# Reshaping a minibinder, one mutant at a time

Our target is a 4'-phosphopantetheinyl transferase N-terminal domain-containing protein: MITSANKCSRAKPQLPQLLAVYSTDLAAVLCADQQLHGLSVHELQQAAQYAAPQRQQQFLAGRALIRAAVTQLKPQVSNQDIVIVRASNGAPELMVQGQRWHCSISHTEGAALVGVSASHAMGVDIERSRAPKQLPLLLKRFADGFLAGLSATVSTSEFSRRWTLAEAVTKYQQGLLMRTLQQPFDVYQAAATWHQVAVFQLAIYHPDLPAEKLRLVDFNQLTE

Our starting binder has 64 residues: MTPAETEELRQVVLAAIFYADPDIDPDGGEKARRLRERVADMDGDQLIDFFDRHPRALRYGLEL

Predicted starting complex, target first:
């Protein structure tokens, strides 16, 4: 696909309008970020509010992945030009050189996924595949929505895929997961990109953008 | 909403929170007990509002 010769070329395909970046090695993300950008004092202070070191790592890695994605899309941007703040509802808001960009951040134990675009909103989610303890209740409640067509024999991975997309849709809408789960799955699946890596389910909901304008990459592929 | 419908919604809300929040053991423990007590007397609107404000449910507007 990408040949050994193309790292020195500017003849590569046009940049995507939405770049999604994931990692299943958060320590490597933080190590690379320390060499290129460095997290702000404010972000380190926010991370310190989490009691568990694992959640501190997840938070910081998500912020580092956003910076990596912005730099990939706009290589001339300096670290101080990348500002991530919280909206009143707690959602991250990304400013790049004073301009509003769109982002979504998700992390779980051992992994993180971000989406970034200068022009189009998206929602992303990453989850470890897991079986619900009370599957019949969830199936019954959401049988006309996001769990339509599933039965008691649904695989753990298919259940997790449905739930992961519901969470990505909810983030895009800045809405309510309960309401998303009640909506017709087929409508939302049509504007989604789904990927599985090991035990992780990844979902990107991008209703305003055709899939060919989106690129999903492993962070390791960005670090050259 | 009937009382039976409200009770079903309560159990769905609990099931969804237990699935979304791996830090809570639904089969026991203090967090699960407190959660069940917190929602025990809620009506349907309160249940949906509570789910919306639970930390894991709120993560859809928040970074997590």
């Amino acid at each position: 696909m990408i040949t050994s010769a193309n790292k020195c070329s500017r003849a590569k395909p046009q940049l995507p309008q939405l770049l999604a970046v994931y990692s299943t090695d958060l320590a490597a993300v933080l190590c690379a970020d320390q060499q290129l950008h460095g997290l702000s004092v404010h972000e380190l202070q926010q991370a310190a509010q989490y009691a568990a070191p694992q959640r501190q790592q997840q938070f910081l890695a998500g912020r580092a992945l956003i910076r990596a994605a912005v730099t990939q899309l706009k290589p001339q941007v300096s670290n101080q030009d990348i500002v991530i703040v919280r909206a009143s509802n707690g959602a991250p808001e990304l400013m790049v050189q004073g301009q509003r960009w769109h982002c979504s951040i998700s992390h779980t134990e051992g992994a993180a996924l971000v989406g970034v675009s200068a022009s189009h909103a998206m929602g992303v989610d990453i989850e470890r595949s897991r079986a619900p303890k009370q599957l019949p209740l969830l199936l019954k409640r959401f049988a006309d929505g996001f769990l339509a067509g599933l039965s008691a024999t649904v695989s753990t991975s298919e259940f997790s895929r449905r739930w992961t997309l519901a969470e990505a849709v909810t983030k895009y809408q800045q809405g309510l997961l309960m309401r998303t789960l009640q909506q017709p799955f087929d409508v939302y699946q049509a504007a989604a990109t789904w990927h599985q890596v090991a035990v992780f389910q990844l979902a990107i909901y991008h209703p305003d953008l055709p899939a060919e304008k989106l690129r999903l990459v492993d962070f390791n592929q960005l670090t050259e | 909403m009937t009382p039976a419908e409200t009770e079903e919604l309560r159990q769905v809300v609990l099931a969804a929170i237990f699935y979304a929040d791996p830090d809570i053991d639904p089969d026991g423990g203090e967090k699960a007990r407190r959660l069940r007590e917190r929602v025990a007397d809620m009506d349907g609107d309160q249940l949906i509002d509570f789910f919306d404000r639970h930390p894991r449910a709120l993560r859809y507007g928040l970074e997590l």

The site on the target mixes hydrophobic side chains, including Leu138, Phe159, Trp163, Leu177 and Met178, with charged ones such as Arg55, Arg130, Lys133 and Glu167. The binder meets it with its first and third helices and the loop after each.

All structures and binding effects here are computed, and none is measured. We make each mutant from the best design so far and compare the two. Substitutions are always in the binder, and the partners named for them belong to the target.

## 1. Y19F and G61A

Tyr19, in the first helix, lies against the target's Arg130, Ala131, Pro132, Phe159 and Trp163, and hydrogen-bonds to Arg130 and Ser160. Gly61, in the terminal loop, has no steady partner.

Together, these substitutions are predicted to weaken binding greatly, and no reliable bound structure emerges. Phenylalanine lacks tyrosine's hydrogen-bonding hydroxyl, which may matter, but we cannot separate that from the change at Gly61.

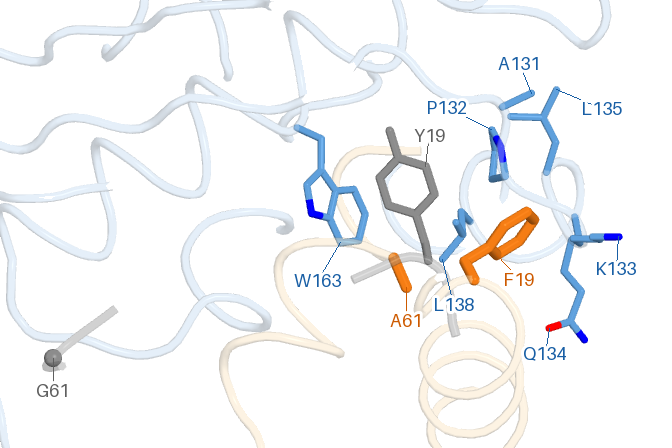
Y19F and G61A are overlaid on the earlier pose near target Pro132, Leu138 and Trp163, with old side chains gray, new ones orange and target residues blue. Throughout, dashed lines are the polar contacts of just the one model drawn; the discussion ignores those that don't recur across predictions.

## 2. P22E

Pro22 sits in the loop after the first helix, without any lasting target contact.

Predicted binding after P22E is sharply reduced, and the binder cannot be placed with confidence. Lost contacts don't explain this. Proline restricts the backbone, so perhaps it holds the loop in shape.

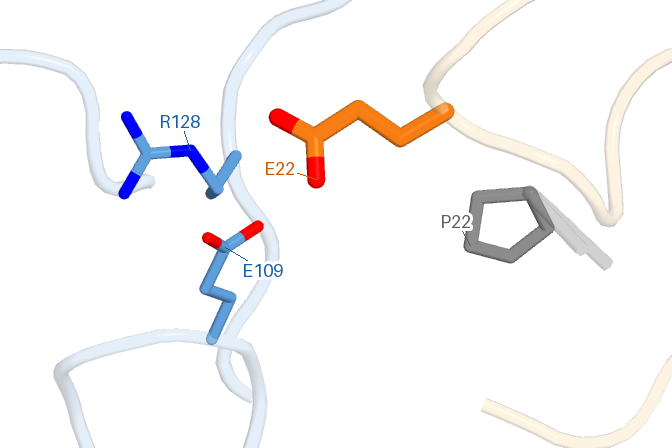
P22E is overlaid on the earlier pose near target Glu109 and Arg128.

## 3. D52E and G61D

Asp52, in the third helix, rests against the target's Leu176, while Gly61 has no regular partner.

The thing to know about this pair is that it strengthens the predicted interaction, so we carry both forward. Glu52 keeps Leu176, adds Leu177 and hydrogen-bonds to the backbone of Leu177 and Met178, presumably thanks to its extra reach. Asp61 forms salt bridges with Arg63 and Arg86. Either substitution could be responsible, and the gain comes even though the binder's Glu8 and Asp27 lose their salt bridges.

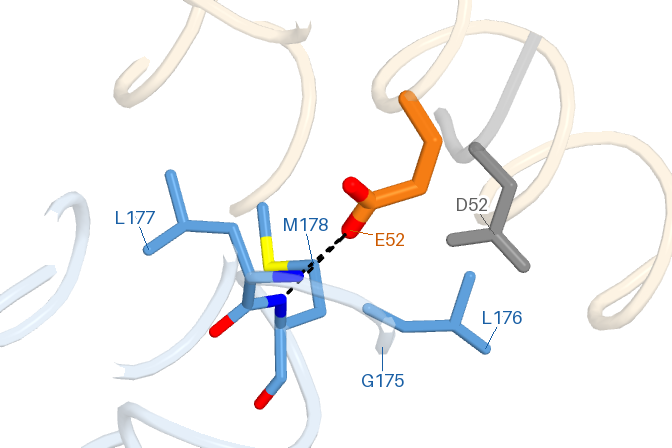
D52E appears beside target Leu176, Leu177 and Met178.

## 4. A16L and P22E

Ala16, in the first helix, contacts the target's Trp163, and Pro22 now grazes Lys133.

The predicted outcome is a large loss of affinity. Leu16 adds Leu177, but the binder shifts, and its Tyr19 loses some packing. Glu22 hydrogen-bonds to Thr108 and the backbone of Glu109, close to that residue's own negative charge. Given its earlier result alone, P22E is the likelier cause.

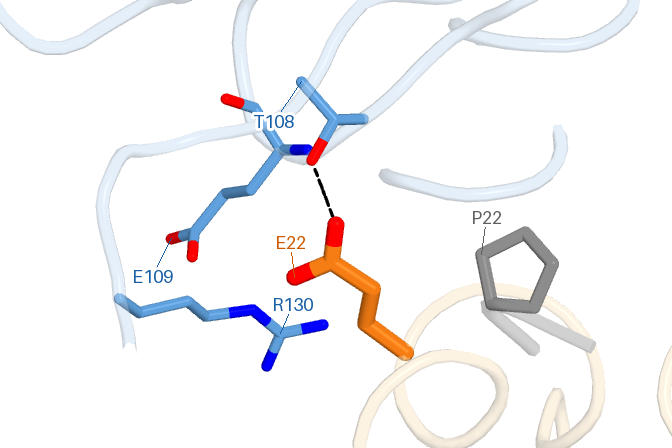
P22E is shown near target Thr108, Glu109 and Arg130, with the old binder overlaid on the new pose.

## 5. P22E and P26E

Both prolines lie in the same loop, with Pro22 brushing the target's Lys133 and Pro26 resting against it.

Replacing both is predicted to weaken binding severely. The binder moves, leaving Glu22 just within reach of Thr108 and Glu26 over by Tyr50 and Ala51. The binder's Glu52 loses its hydrogen bond to Leu177. Again, a less constrained loop is a plausible cause.

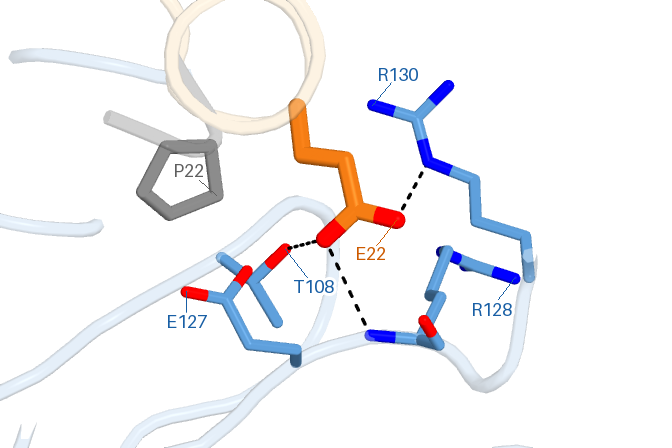
P22E is shown near target Thr108, Arg128 and Arg130, with the old binder overlaid on the new pose.

## 6. Y19Q and D61E

Tyr19 nestles among the target's Pro132, Phe159 and Trp163, and Asp61 pairs with Arg63 and Arg86.

Modelled binding after these substitutions is far weaker, with no trustworthy pose to inspect. Glu61 keeps the charge while Gln19 gives up an aromatic ring, so position 19 is the stronger suspect, though it is not tested alone.

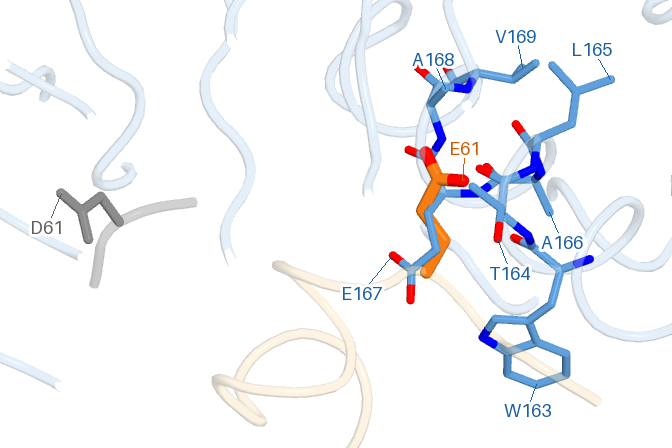
D61E is overlaid on the earlier pose, with target residues Trp163 through Val169 drawn.

## 7. Y19W and R59Q

Tyr19 occupies its pocket beside the target's Trp163, while the binder's Arg59, in the third helix, only skims Lys171.

What we learn about this pair is that it weakens the predicted interaction. Trp19 keeps most of tyrosine's partners, and Gln59 makes only faint contacts. The pose shifts, and the binder's Asp61 loses its salt bridge to Arg86. The larger ring may fit less well, but the lost charge at 59 could also contribute.

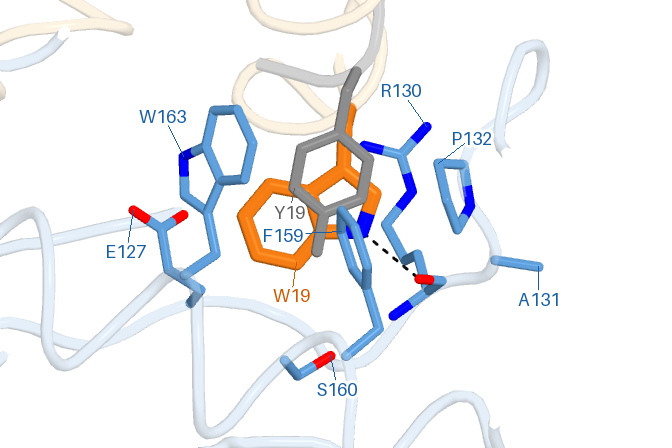
Y19W sits among target Arg130, Pro132, Phe159 and Trp163.

## 8. P55M

The binder's Pro55 lies in the third helix and makes no consistent target contact.

Here the prediction is a gain of affinity, and this mutant becomes the best design so far. Met55 settles against the target's Leu177, and the pose adjusts. Asp61 loses its salt bridge to Arg86, but the binder's Glu8, Asp27 and Arg59 regain theirs with Lys140, Lys133 and Glu167. Methionine probably helps by covering a hydrophobic surface, and perhaps by suiting a helix better than proline.

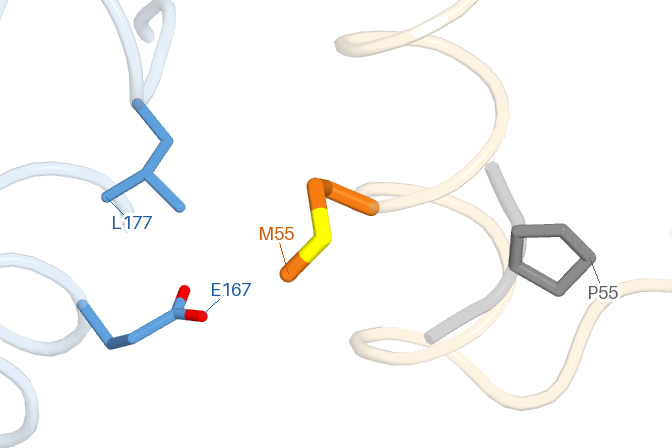
P55M is shown near target Glu167 and Leu177, with the old binder overlaid on the new pose.

## 9. A16Y

Ala16 offers just a methyl group to the target's Trp163.

A16Y has essentially no effect on predicted binding, so we keep alanine. Tyr16 contacts Leu138, Trp163, Leu177 and Leu181, and hydrogen-bonds to Trp163 and Glu167. Meanwhile, the binder's Tyr19 loses its bond to Ser160, which may offset those additions.

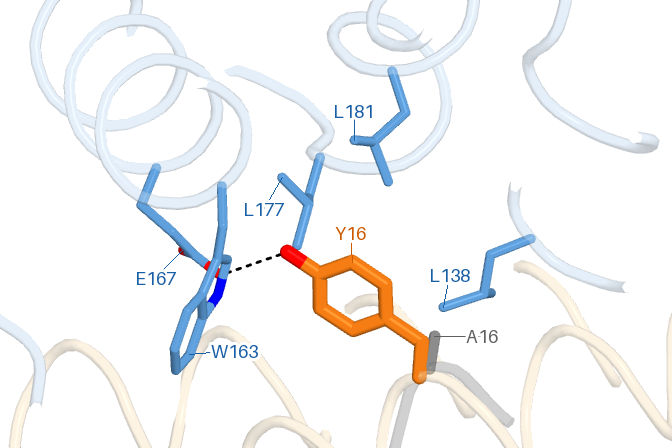
A16Y appears among target Leu138, Trp163, Glu167 and Leu177.

## 10. P26F and Y60L

Pro26 leans on the target's Lys133. Tyr60, ending the third helix, covers Gly90, Ala91 and Pro92 and hydrogen-bonds through its backbone to Arg86.

Computed binding after this pair is about the same, and neither is kept. Phe26 retains Lys133 and adds Gln134. Leu60 loses Pro92 but preserves the rest, suggesting that the ring is dispensable here.

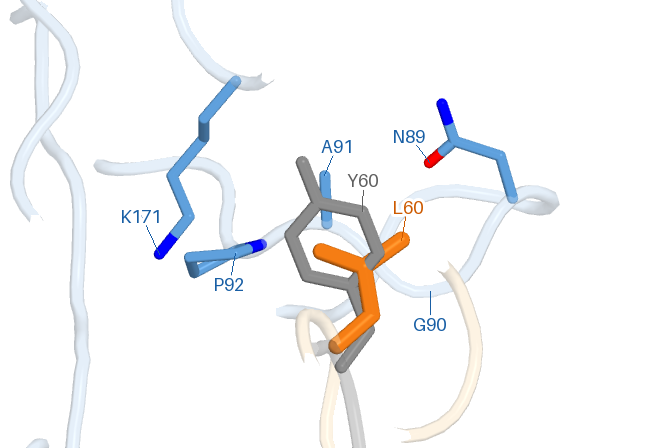
Y60L lies beside target Gly90, Ala91 and Pro92.

## 11. L62E

Leu62, in the terminal loop, only brushes the target's Arg86, Asn89 and Gly90.

The point about L62E is that it leaves the predicted interaction much as it was. Glu62 comes near Arg55 as well, but forms no salt bridge. Opposite charges nearby are apparently not enough, and we keep leucine.

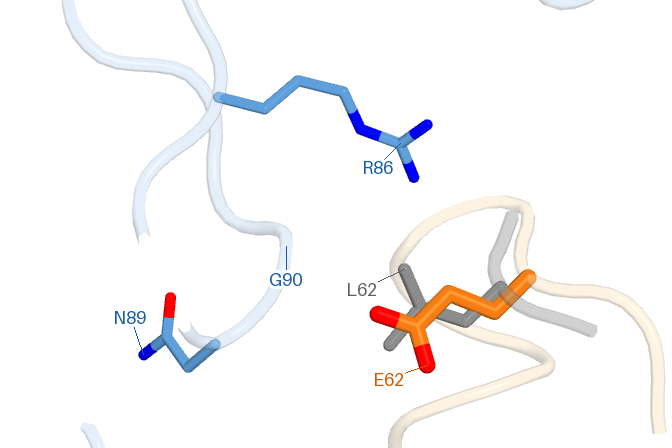
L62E is shown near target Arg86, Asn89 and Gly90.

## 12. Q11P and A16G

In the first helix, Gln11 grazes the target's Gln134 and Leu137, and Ala16 meets Trp163.

We get no real change in predicted affinity, and keep neither. Pro11 contacts Leu137, Gly16 has little hold on Trp163, and the binder's Glu8 loses its salt bridge. Both new residues usually destabilize helices, so the contacts don't readily explain this tolerance.

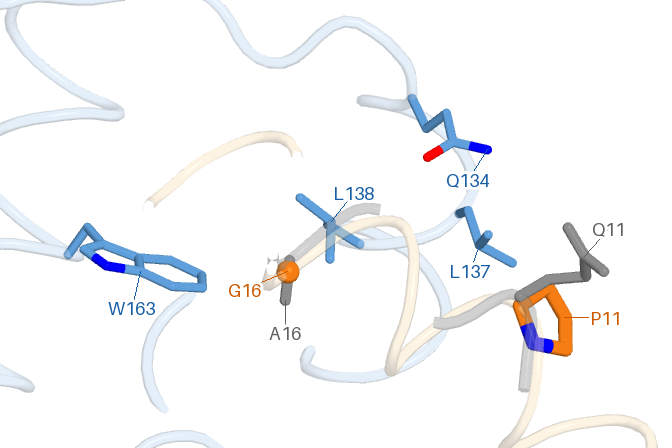
Q11P and A16G appear near target Gln134, Leu137, Leu138 and Trp163.

## 13. A20G and R59W

Ala20, in the first helix, sits lightly against the target's Arg130 and Trp163. The binder's Arg59 forms a salt bridge with Glu167 and lies along Lys171.

These substitutions have little effect on modelled binding and are not kept. Gly20 has the same faint contacts. Trp59 hydrogen-bonds to Glu167 and spreads over Thr170, Lys171 and Leu177, so broader packing may compensate for the salt bridge.

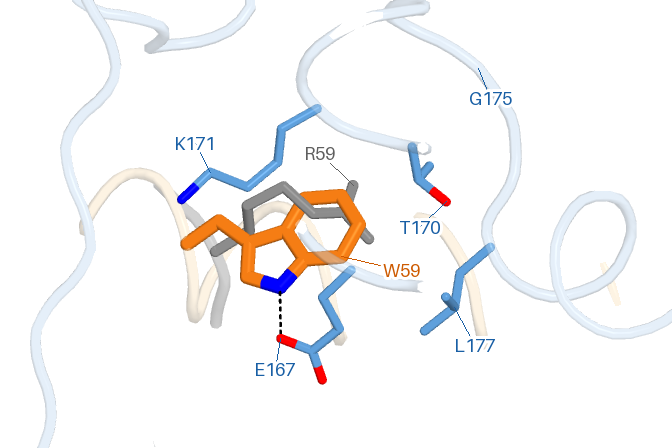
R59W sits among target Glu167, Thr170, Lys171 and Leu177.

## 14. Y19Q and Y60P

Tyr19 fills its pocket and hydrogen-bonds to the target's Arg130 and Ser160, while Tyr60 covers Gly90 through Pro92.

Predicted binding after this pair falls steeply, and the pose changes. Gln19 still reaches Phe159 and Trp163, but loses Ala131, Pro132 and Ser160. Pro60 ends up by Tyr50, Arg55 and His107. Both regions are disturbed, so either substitution could drive the loss.

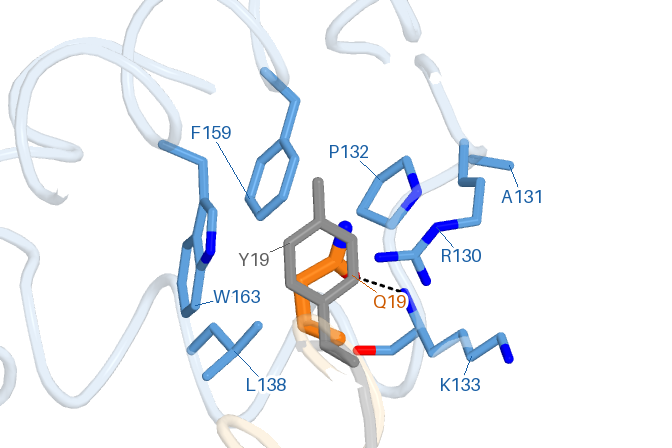
Y19Q appears among target Arg130, Lys133, Phe159 and Trp163.

## 15. Q11L and V13Y

Both positions are on the first helix, with Gln11 at the fringe of the target's Gln134 and Leu137, and Val13 just reaching Met178.

The finding for this pair is a weaker predicted interaction. Leu11 only skims Leu137, while Tyr13 presses against Met178. These contacts offer no clear explanation for the loss.

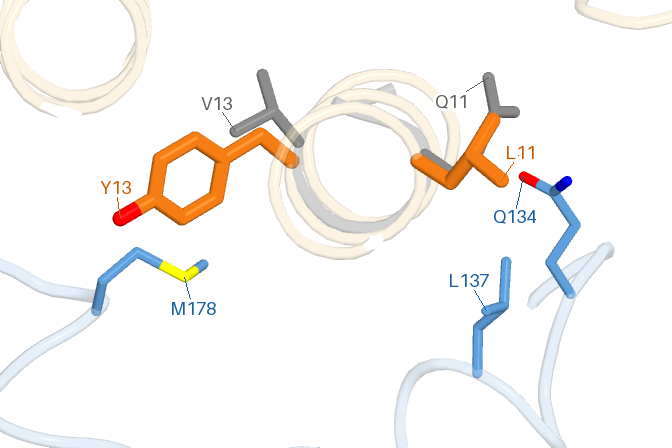
Q11L and V13Y are shown near target Gln134, Leu137 and Met178.

## 16. L9E

Leu9, early in the first helix, makes glancing contact with the target's Arg141 and Met178.

The predicted outcome is no appreciable change in affinity, so leucine stays. Glu9 does form a salt bridge with Arg141, but at the edge of an interface, competition from water may make that worth little.

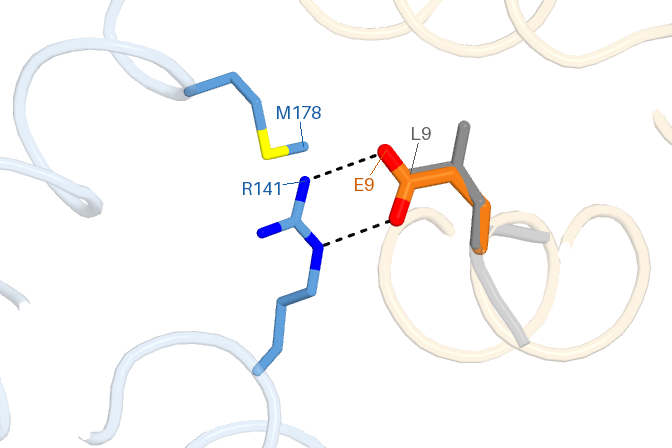
L9E lies beside target Arg141 and Met178.

## What this target wants

The best design overall is mutant 8, carrying D52E, P55M and G61D, with a confidently modelled interface and far better predicted binding than the start: MTPAETEELRQVVLAAIFYADPDIDPDGGEKARRLRERVADMDGDQLIDFFERHMRALRYDLEL

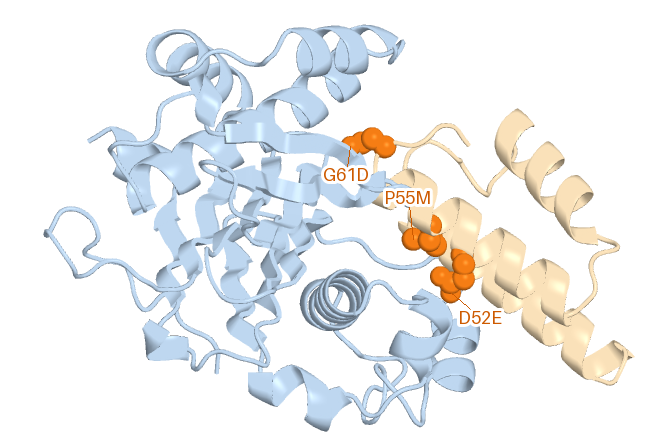
The final complex shows the target in pale blue, the binder in pale orange and the changed side chains as orange spheres.

On the binder's first helix, the predictions favor tyrosine at 19, in the target's Pro132, Phe159 and Trp163 pocket. Every mutant replacing it fares worse, although each has a second substitution. Beside it, Val12 and Ala15 supply hydrophobic contact, while position 16 accepts small or large side chains.

On the third helix, they favor hydrophobic Phe51 and Met55 against the target's Leu177, with Glu52 reaching the neighboring backbone. Position 59 can meet the target's Glu167 with arginine or tryptophan, and position 60 tolerates tyrosine or leucine. Asp61, introduced together with Glu52, suits an arginine-rich region and finally pairs with the target's Arg55.

The predictions argue against glutamate in place of the binder's Pro22, and give reason for caution with proline at 60 and the Q11L and V13Y pair. Extra bulk at 16 or extra charge at 9 and 62 brings no predicted gain.